A nanobody against ADP-ribosylation factor-related protein 1

Let's begin with a lysine on one of the helices of our target, ADP-ribosylation factor-related protein 1. Lysine offers a partner two kinds of chemistry: a greasy stem to lie against, and a charged tip that can pair with oxygen atoms.

Here is the target sequence: MYTLLSGLYKYVFQKDEYCILILGLDNAGKTTFLEQTKTKFSKNYKGMNLSKITTTVGLNIGTIDVGKARLMFWDLGGQEELQSLWDKYYAESHGVIYVIDSTDEERLAESKEAFEKMISSEVLEGVPLLVLANKQDVANCMSVPDIKTAFSDCAPKIGKRDCLVQPCTALTGQGVNEGIEWMVKCVIRNIHRPPRLKDIT

And here is the starting nanobody: QVQLVESGGGLVQAGGSLRLSCAASGSIFSLYSIGWYRQAPGKQRDFLAVIFVRGRTEYADSVKGRFTISRDNAKNTAYLQMNSLKVEDTAVYYCAAFGPDGLFKPYWGQGTQVTVSS

Here is the predicted structure of the unmutated complex.
Amino acid sequence: MYTLLSGLYKYVFQKDEYCILILGLDNAGKTTFLEQTKTKFSKNYKGMNLSKITTTVGLNIGTIDVGKARLMFWDLGGQEELQSLWDKYYAESHGVIYVIDSTDEERLAESKEAFEKMISSEVLEGVPLLVLANKQDVANCMSVPDIKTAFSDCAPKIGKRDCLVQPCTALTGQGVNEGIEWMVKCVIRNIHRPPRLKDIT
Amino acid sequence: QVQLVESGGGLVQAGGSLRLSCAASGSIFSLYSIGWYRQAPGKQRDFLAVIFVRGRTEYADSVKGRFTISRDNAKNTAYLQMNSLKVEDTAVYYCAAFGPDGLFKPYWGQGTQVTVSS
Repeated sequence: MYTLLSGLYKYVFQKDEYCILILGLDNAGKTTFLEQTKTKFSKNYKGMNLSKITTTVGLNIGTIDVGKARLMFWDLGGQEELQSLWDKYYAESHGVIYVIDSTDEERLAESKEAFEKMISSEVLEGVPLLVLANKQDVANCMSVPDIKTAFSDCAPKIGKRDCLVQPCTALTGQGVNEGIEWMVKCVIRNIHRPPRLKDIT
Repeated sequence: QVQLVESGGGLVQAGGSLRLSCAASGSIFSLYSIGWYRQAPGKQRDFLAVIFVRGRTEYADSVKGRFTISRDNAKNTAYLQMNSLKVEDTAVYYCAAFGPDGLFKPYWGQGTQVTVSS
């Protein structure tokens, strides 16, 4: 009786788990985006002071629930010497969020180079890709069309995977819900990357 | 949603000039970044020039100083002025429009042939 009831409870209340990588250059706003995501989707989460967020040196993990999906975010360090570790996590991922600082035209070529190296990985083929054009609240920032144009020669490597460019302001939370809801839809429907199995039976 | 039609291609002697036009319809042109590309037979499509929504321009090194991109939002048209043409500029020339939507793929025109004879 208890074993059967426990099995029924797990079946009704279990979540499908998806691993989402958050990539991009240092200071692009990856950790700020993750904090806003947790604040918006987790009822009891108290966010940190966003002005005290510093460069991510290692791995920052966050989890949210959206419907029956559980998203586990892996926020990876974006400094050049840390980028070589990104590929260690590709095989376990169900989706990728790549964050671009829309105000930083000087590092755009650097960001594009890191992006191109990431999407050229065969391990990530077919994995849904959300590109966040962050810091859109800043006057004279690069627009979504401008970012799409600058990255246009990466299109063959993007291929047929689900891909969306979402304007956002991670500091205020604008665009965060739209990006997350799109990603949830994409990972659920991606039959080539099923969620982590919940039971051992 | 945006439809693009290139025109102004043709046969020109080396050292000559040609002006290509990219006429847009079906959307608000001023919201798009516009790029020019070319593709020679058996080769990949190459980037030439872009004019961003706010008017800034960038050029491939191979055409800097010879090609000039411009736009006239009132006429929904972008232009590529090509000067000092070389035989290696022979290709089909395409314009591409990058819109404000979240889709990464641009809208392409059908292309216009440019042939540079020696």

That lysine is the target's K148. Numbering runs sequentially along each chain, with no antibody scheme, and every mutation is in the nanobody. All the complexes are predictions, and their interface scores stand in for any measurement of binding. We compare each mutant with the reference, the best design so far. At first that is the starting nanobody, which the model cannot place reliably on the target.

Our first mutant, R54->H in CDR2, ranks lower than the reference. A long, positive side chain becomes a shorter, mostly neutral ring, but neither version has a dependable pose, so contacts cannot tell us why.

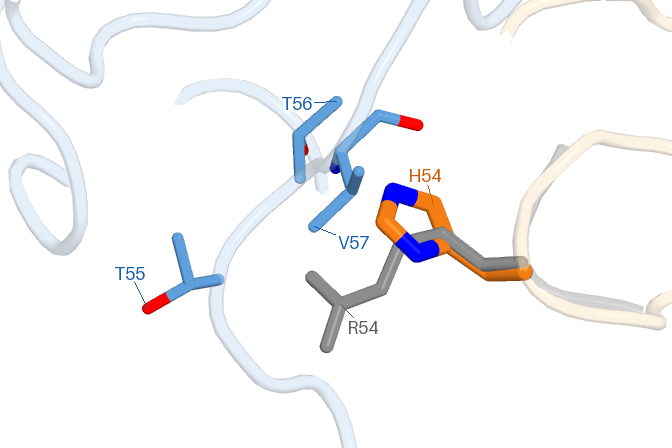
R54->H near target T55, T56 and V57, with the old binder overlaid on the new pose; old side chains are gray, new ones orange and target residues blue. Here and below, any dashes link polar atoms that lie close in one sampled model; only those that persist from model to model count as bonds in the text.

Moving to CDR3, G99->R + F104->Y is inferior by the score. It adds a bulky charge and a hydroxyl to the loop, and the placement remains uncertain.

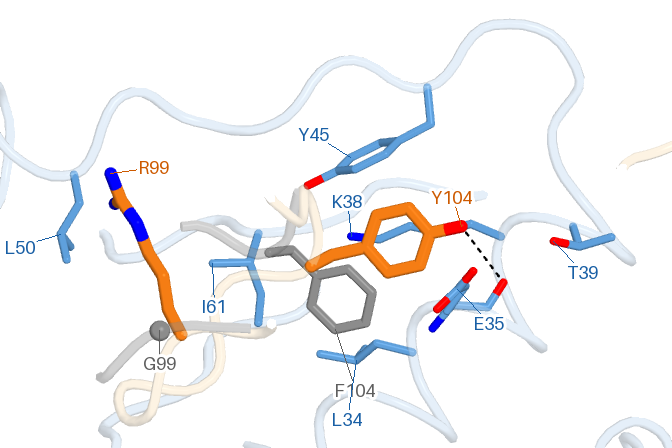
G99->R + F104->Y with target residues including L34, E35, K38 and Y45, the old binder overlaid on the new pose.

F104->R alone is also predicted to be deleterious. Trading an aromatic ring for a positive charge still leaves no trustworthy interface to interpret. We keep the starting sequence.

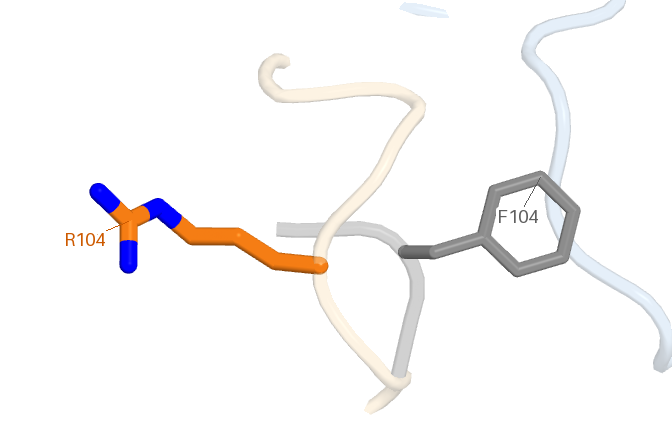
F104->R, with the old binder overlaid on the new pose and no target residue near enough to draw.

Next comes F98->W + F104->L, which ranks far higher. Now there is a well-defined complex. The nanobody's W98 lies against K148, T149 and S152 on the target helix, while L104 nestles among the target's F115, I158, C163, V165 and K148. Plausibly the broad indole covers the helix surface and the branched leucine fits the hydrophobic patch beside it, though we cannot divide the credit between them. Both mutations go into the new reference.

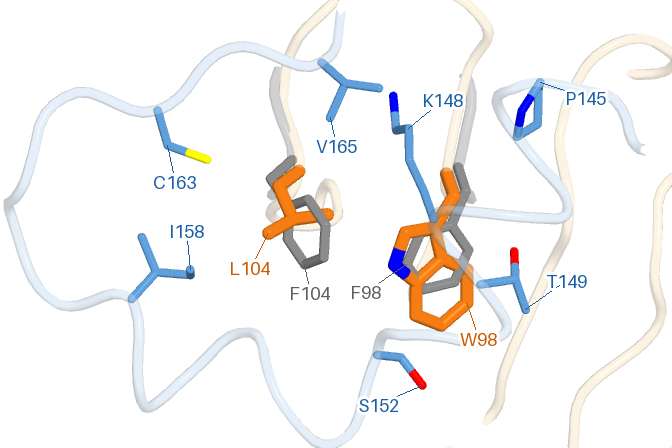
F98->W + F104->L with target P145, K148, T149, S152, I158, C163 and V165.

P100->V + K105->E is expected to hurt badly, and the well-defined pose disappears. In the reference, P100 rests on target P145, while K105 leans on target I158 and hydrogen-bonds to the backbone of G159. Valine lacks proline's stiffening ring, and glutamate cannot donate a hydrogen bond as lysine does. Either change could be responsible.

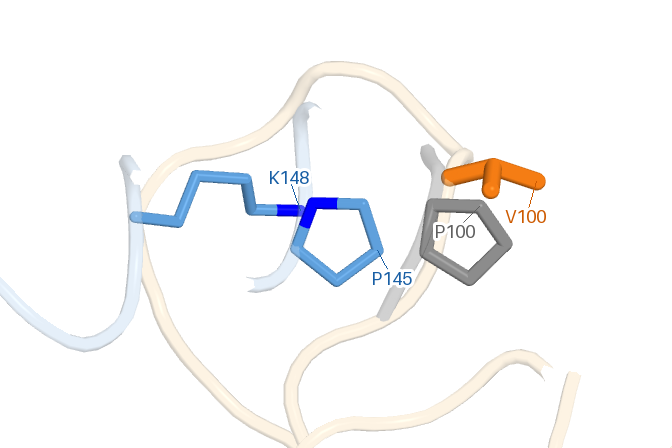
The P100->V mutation with target P145 and K148.

With G99->T, the design ranks far lower and can no longer be placed with confidence. The glycine uses its backbone to hydrogen-bond to target K148. Threonine has the same backbone atoms, so I infer that its side chain either crowds the site or disfavors the bend this loop needs.

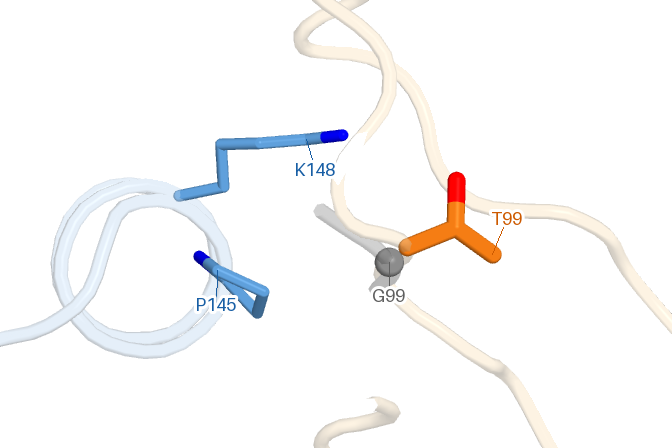
G99->T with target P145 and K148.

Now consider D101->E. It is predicted to diminish binding sharply. The aspartate holds target K148 through both a salt bridge and a backbone hydrogen bond; with glutamate, no reliable pose remains. The charge is unchanged and the side chain is just one methylene longer, which suggests that reach and geometry matter as much as charge here.

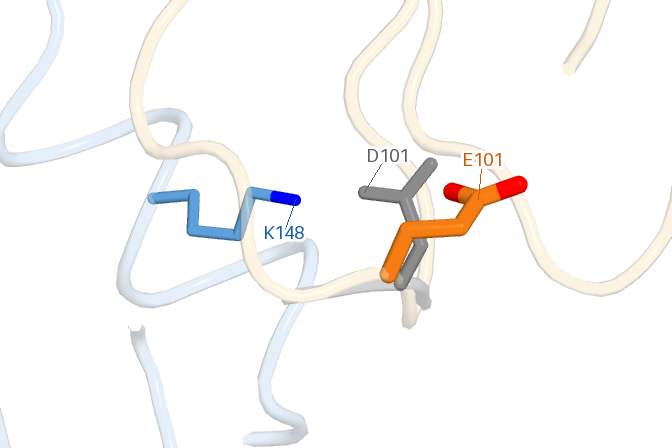
D101->E with target K148.

Outside CDR3, L31->R + V50->E proves far inferior by the score, leaving the docking unresolved. L31, in CDR1, only grazes target P145, whereas V50, in CDR2, sits against T149. Burying a carboxylate there could be costly, but the arginine arrives with it, so we cannot assign the blame.

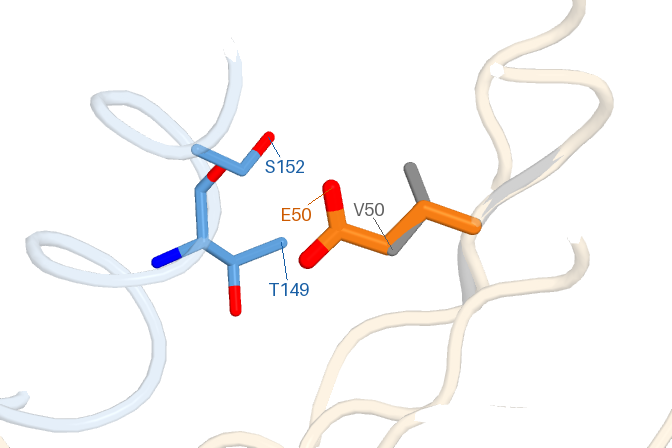
V50->E with target T149 and S152, the mutant overlaid on the earlier pose.

For S33->D + G99->A, the prediction is strongly deleterious, again with no settled complex. S33, in CDR1, touches target T149 and hydrogen-bonds to it and to D146. An aspartate would put negative charge next to D146, while alanine adds a methyl at the glycine that bonds to K148. Both are reasonable suspects.

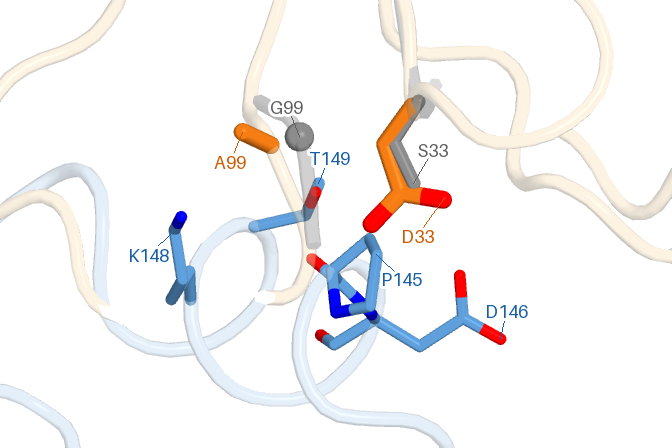
S33->D + G99->A with target P145, D146, K148 and T149, the mutant overlaid on the earlier pose.

G99->K on its own ranks much lower. The backbone bond to target K148 is lost along with the defined pose. Repulsion between the lysines may contribute, but neutral threonine fares poorly too, so the simpler inference is that this position tolerates a side chain badly.

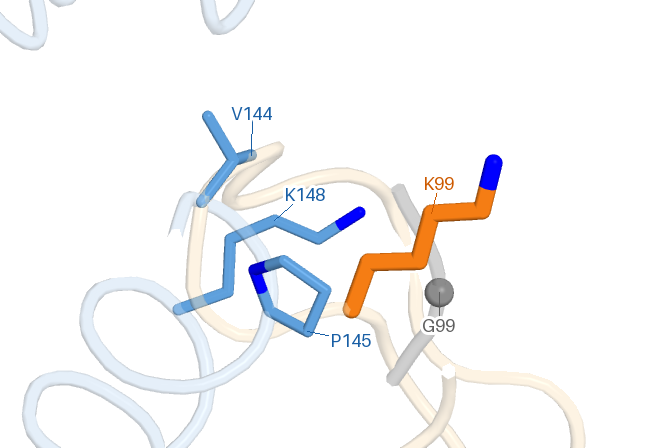
G99->K with target V144, P145 and K148, the mutant overlaid on the earlier pose.

Then we have G99->Y + L104->V, expected to hurt a great deal. The model loses track of the interface. Valine is shorter than leucine and may not reach as far toward target F115, I158, C163 and V165. But replacing the glycine beside K148 could be enough by itself, so we learn little about valine.

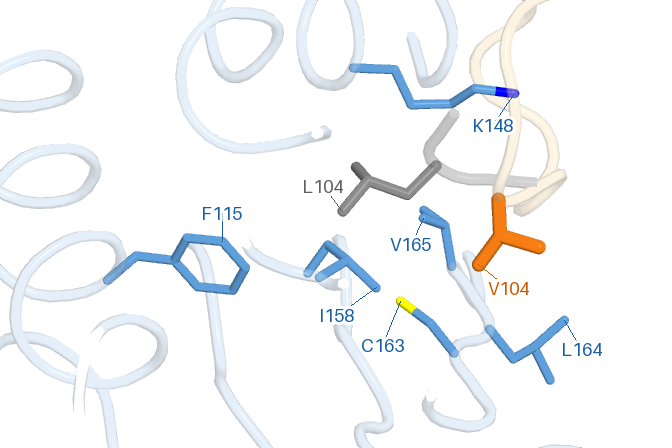
L104->V with target F115, K148, I158, C163, L164 and V165, the mutant overlaid on the earlier pose.

At the loop's other glycine, G102->S is predicted to diminish binding greatly. G102 makes a backbone-to-backbone hydrogen bond with V165 on a target strand, and the serine version has no secure placement. Such a close approach probably depends on glycine's small size or its freedom to turn.

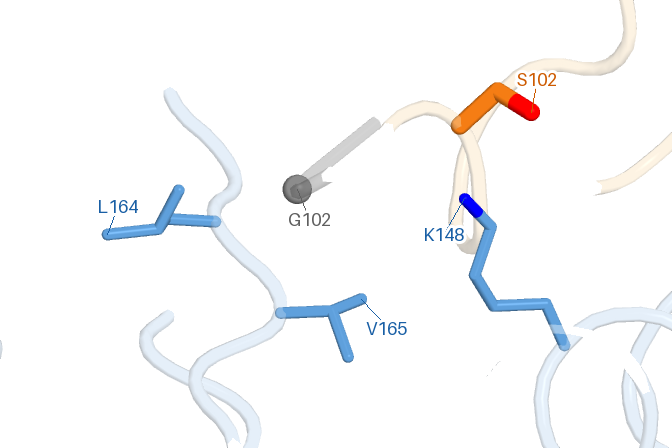
G102->S with target K148, L164 and V165, the mutant overlaid on the earlier pose.

Changing both glycines, G99->L + G102->D, gives a mutant that ranks far lower. Their backbone links to target K148 and V165 give way to an uncertain pose, in line with the single mutations at each position. The reference still carries only F98->W + F104->L.

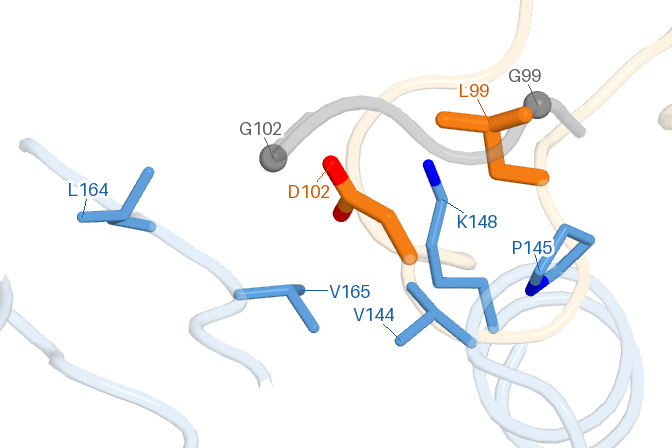
G99->L + G102->D with target V144, P145, K148, L164 and V165, the mutant overlaid on the earlier pose.

Back in CDR1, S33->A is superior by the score. The serine's contacts with target D146 and T149 go, hydrogen bonds included, and the alanine rests on P145 instead. Elsewhere, the nanobody's W98 also reaches P145, its R56 forms a salt bridge with target E105, and its K105 lets go of I158. Perhaps a small nonpolar group lets the surfaces settle together better, which would make those hydrogen bonds dispensable. We carry this mutation into the reference.

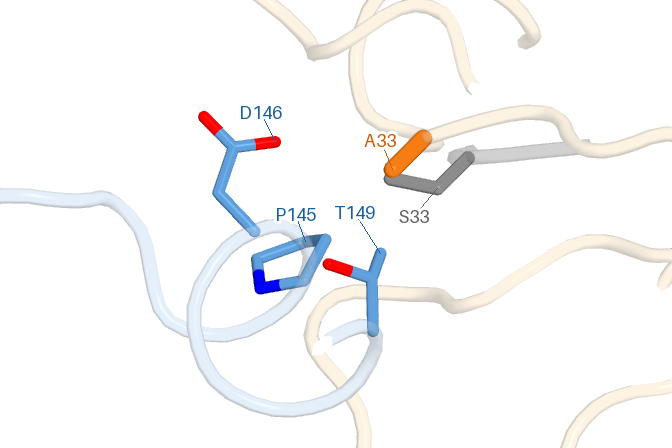
S33->A with target P145, D146 and T149.

On this new background, G99->T is once more predicted to be highly deleterious. The backbone bond to target K148 vanishes with the reliable pose, so alanine at position 33 does not relieve the apparent need for glycine.

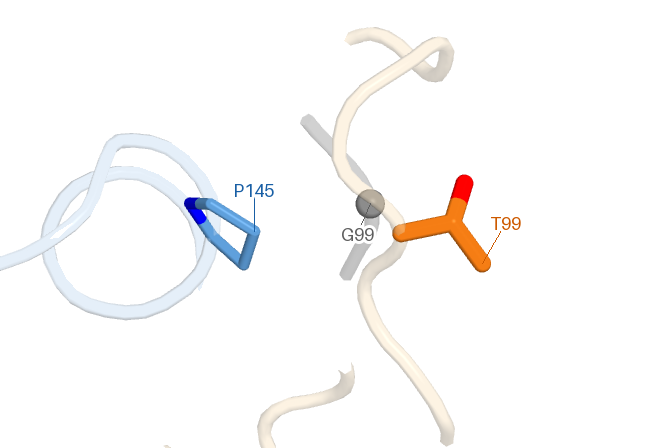
G99->T with target P145.

In CDR2, E58->K is expected to help. Neither side chain keeps a consistent contact with the target. The one gain is between the nanobody's L104 and target F115, a contact we have seen before that seems to come and go. Reversing the charge might suit the acidic target E105 nearby, but the contacts do not really explain the result. This mutation is kept.

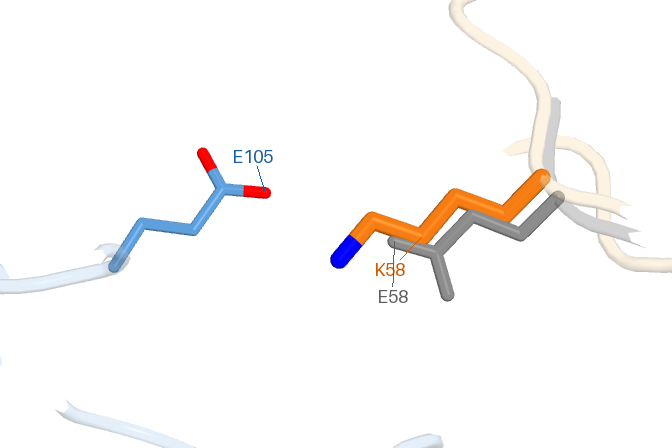
E58->K with target E105.

The best design overall therefore carries S33->A + E58->K + F98->W + F104->L. It ranks far higher than the start and has a confidently predicted interface, although whether it really binds is unknown.

Its sequence is: QVQLVESGGGLVQAGGSLRLSCAASGSIFSLYAIGWYRQAPGKQRDFLAVIFVRGRTKYADSVKGRFTISRDNAKNTAYLQMNSLKVEDTAVYYCAAWGPDGLLKPYWGQGTQVTVSS

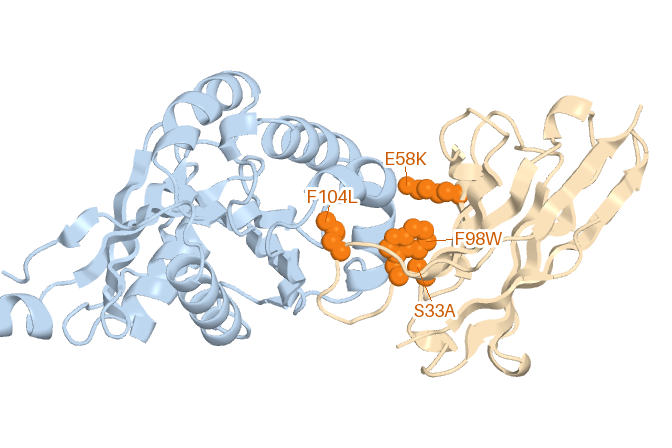
The whole final complex, with the target pale blue, the nanobody pale orange and side chains that differ from the start as orange spheres.

So what does this target want, as far as the predictions go? They favor a CDR3 that wraps around target K148, offering backbone hydrogen bonds from G99, D101 and L103 and a salt bridge from the short acidic D101. They favor glycine at both 99 and 102, the latter pairing with the backbone of target V165. Hydrophobic anchors flank this turn: tryptophan at 98 against the helix, and leucine at 104 in the patch formed by target F115, I158, C163 and V165.

Around that core, the favored design covers target P145, D146 and T149 with the nonpolar A33, V50, F52, V53 and P100, and prefers lysine to glutamate at 58. Its Y37 hydrogen-bonds to target S152, R56 pairs with E105, and K105 reaches A155 and G159. Of these last positions, none is tested alone.

The predictions argue most clearly against replacing either CDR3 glycine or lengthening D101. More tentatively, since the evidence comes from paired mutations, they discourage acidic side chains at 33, 50 and 105.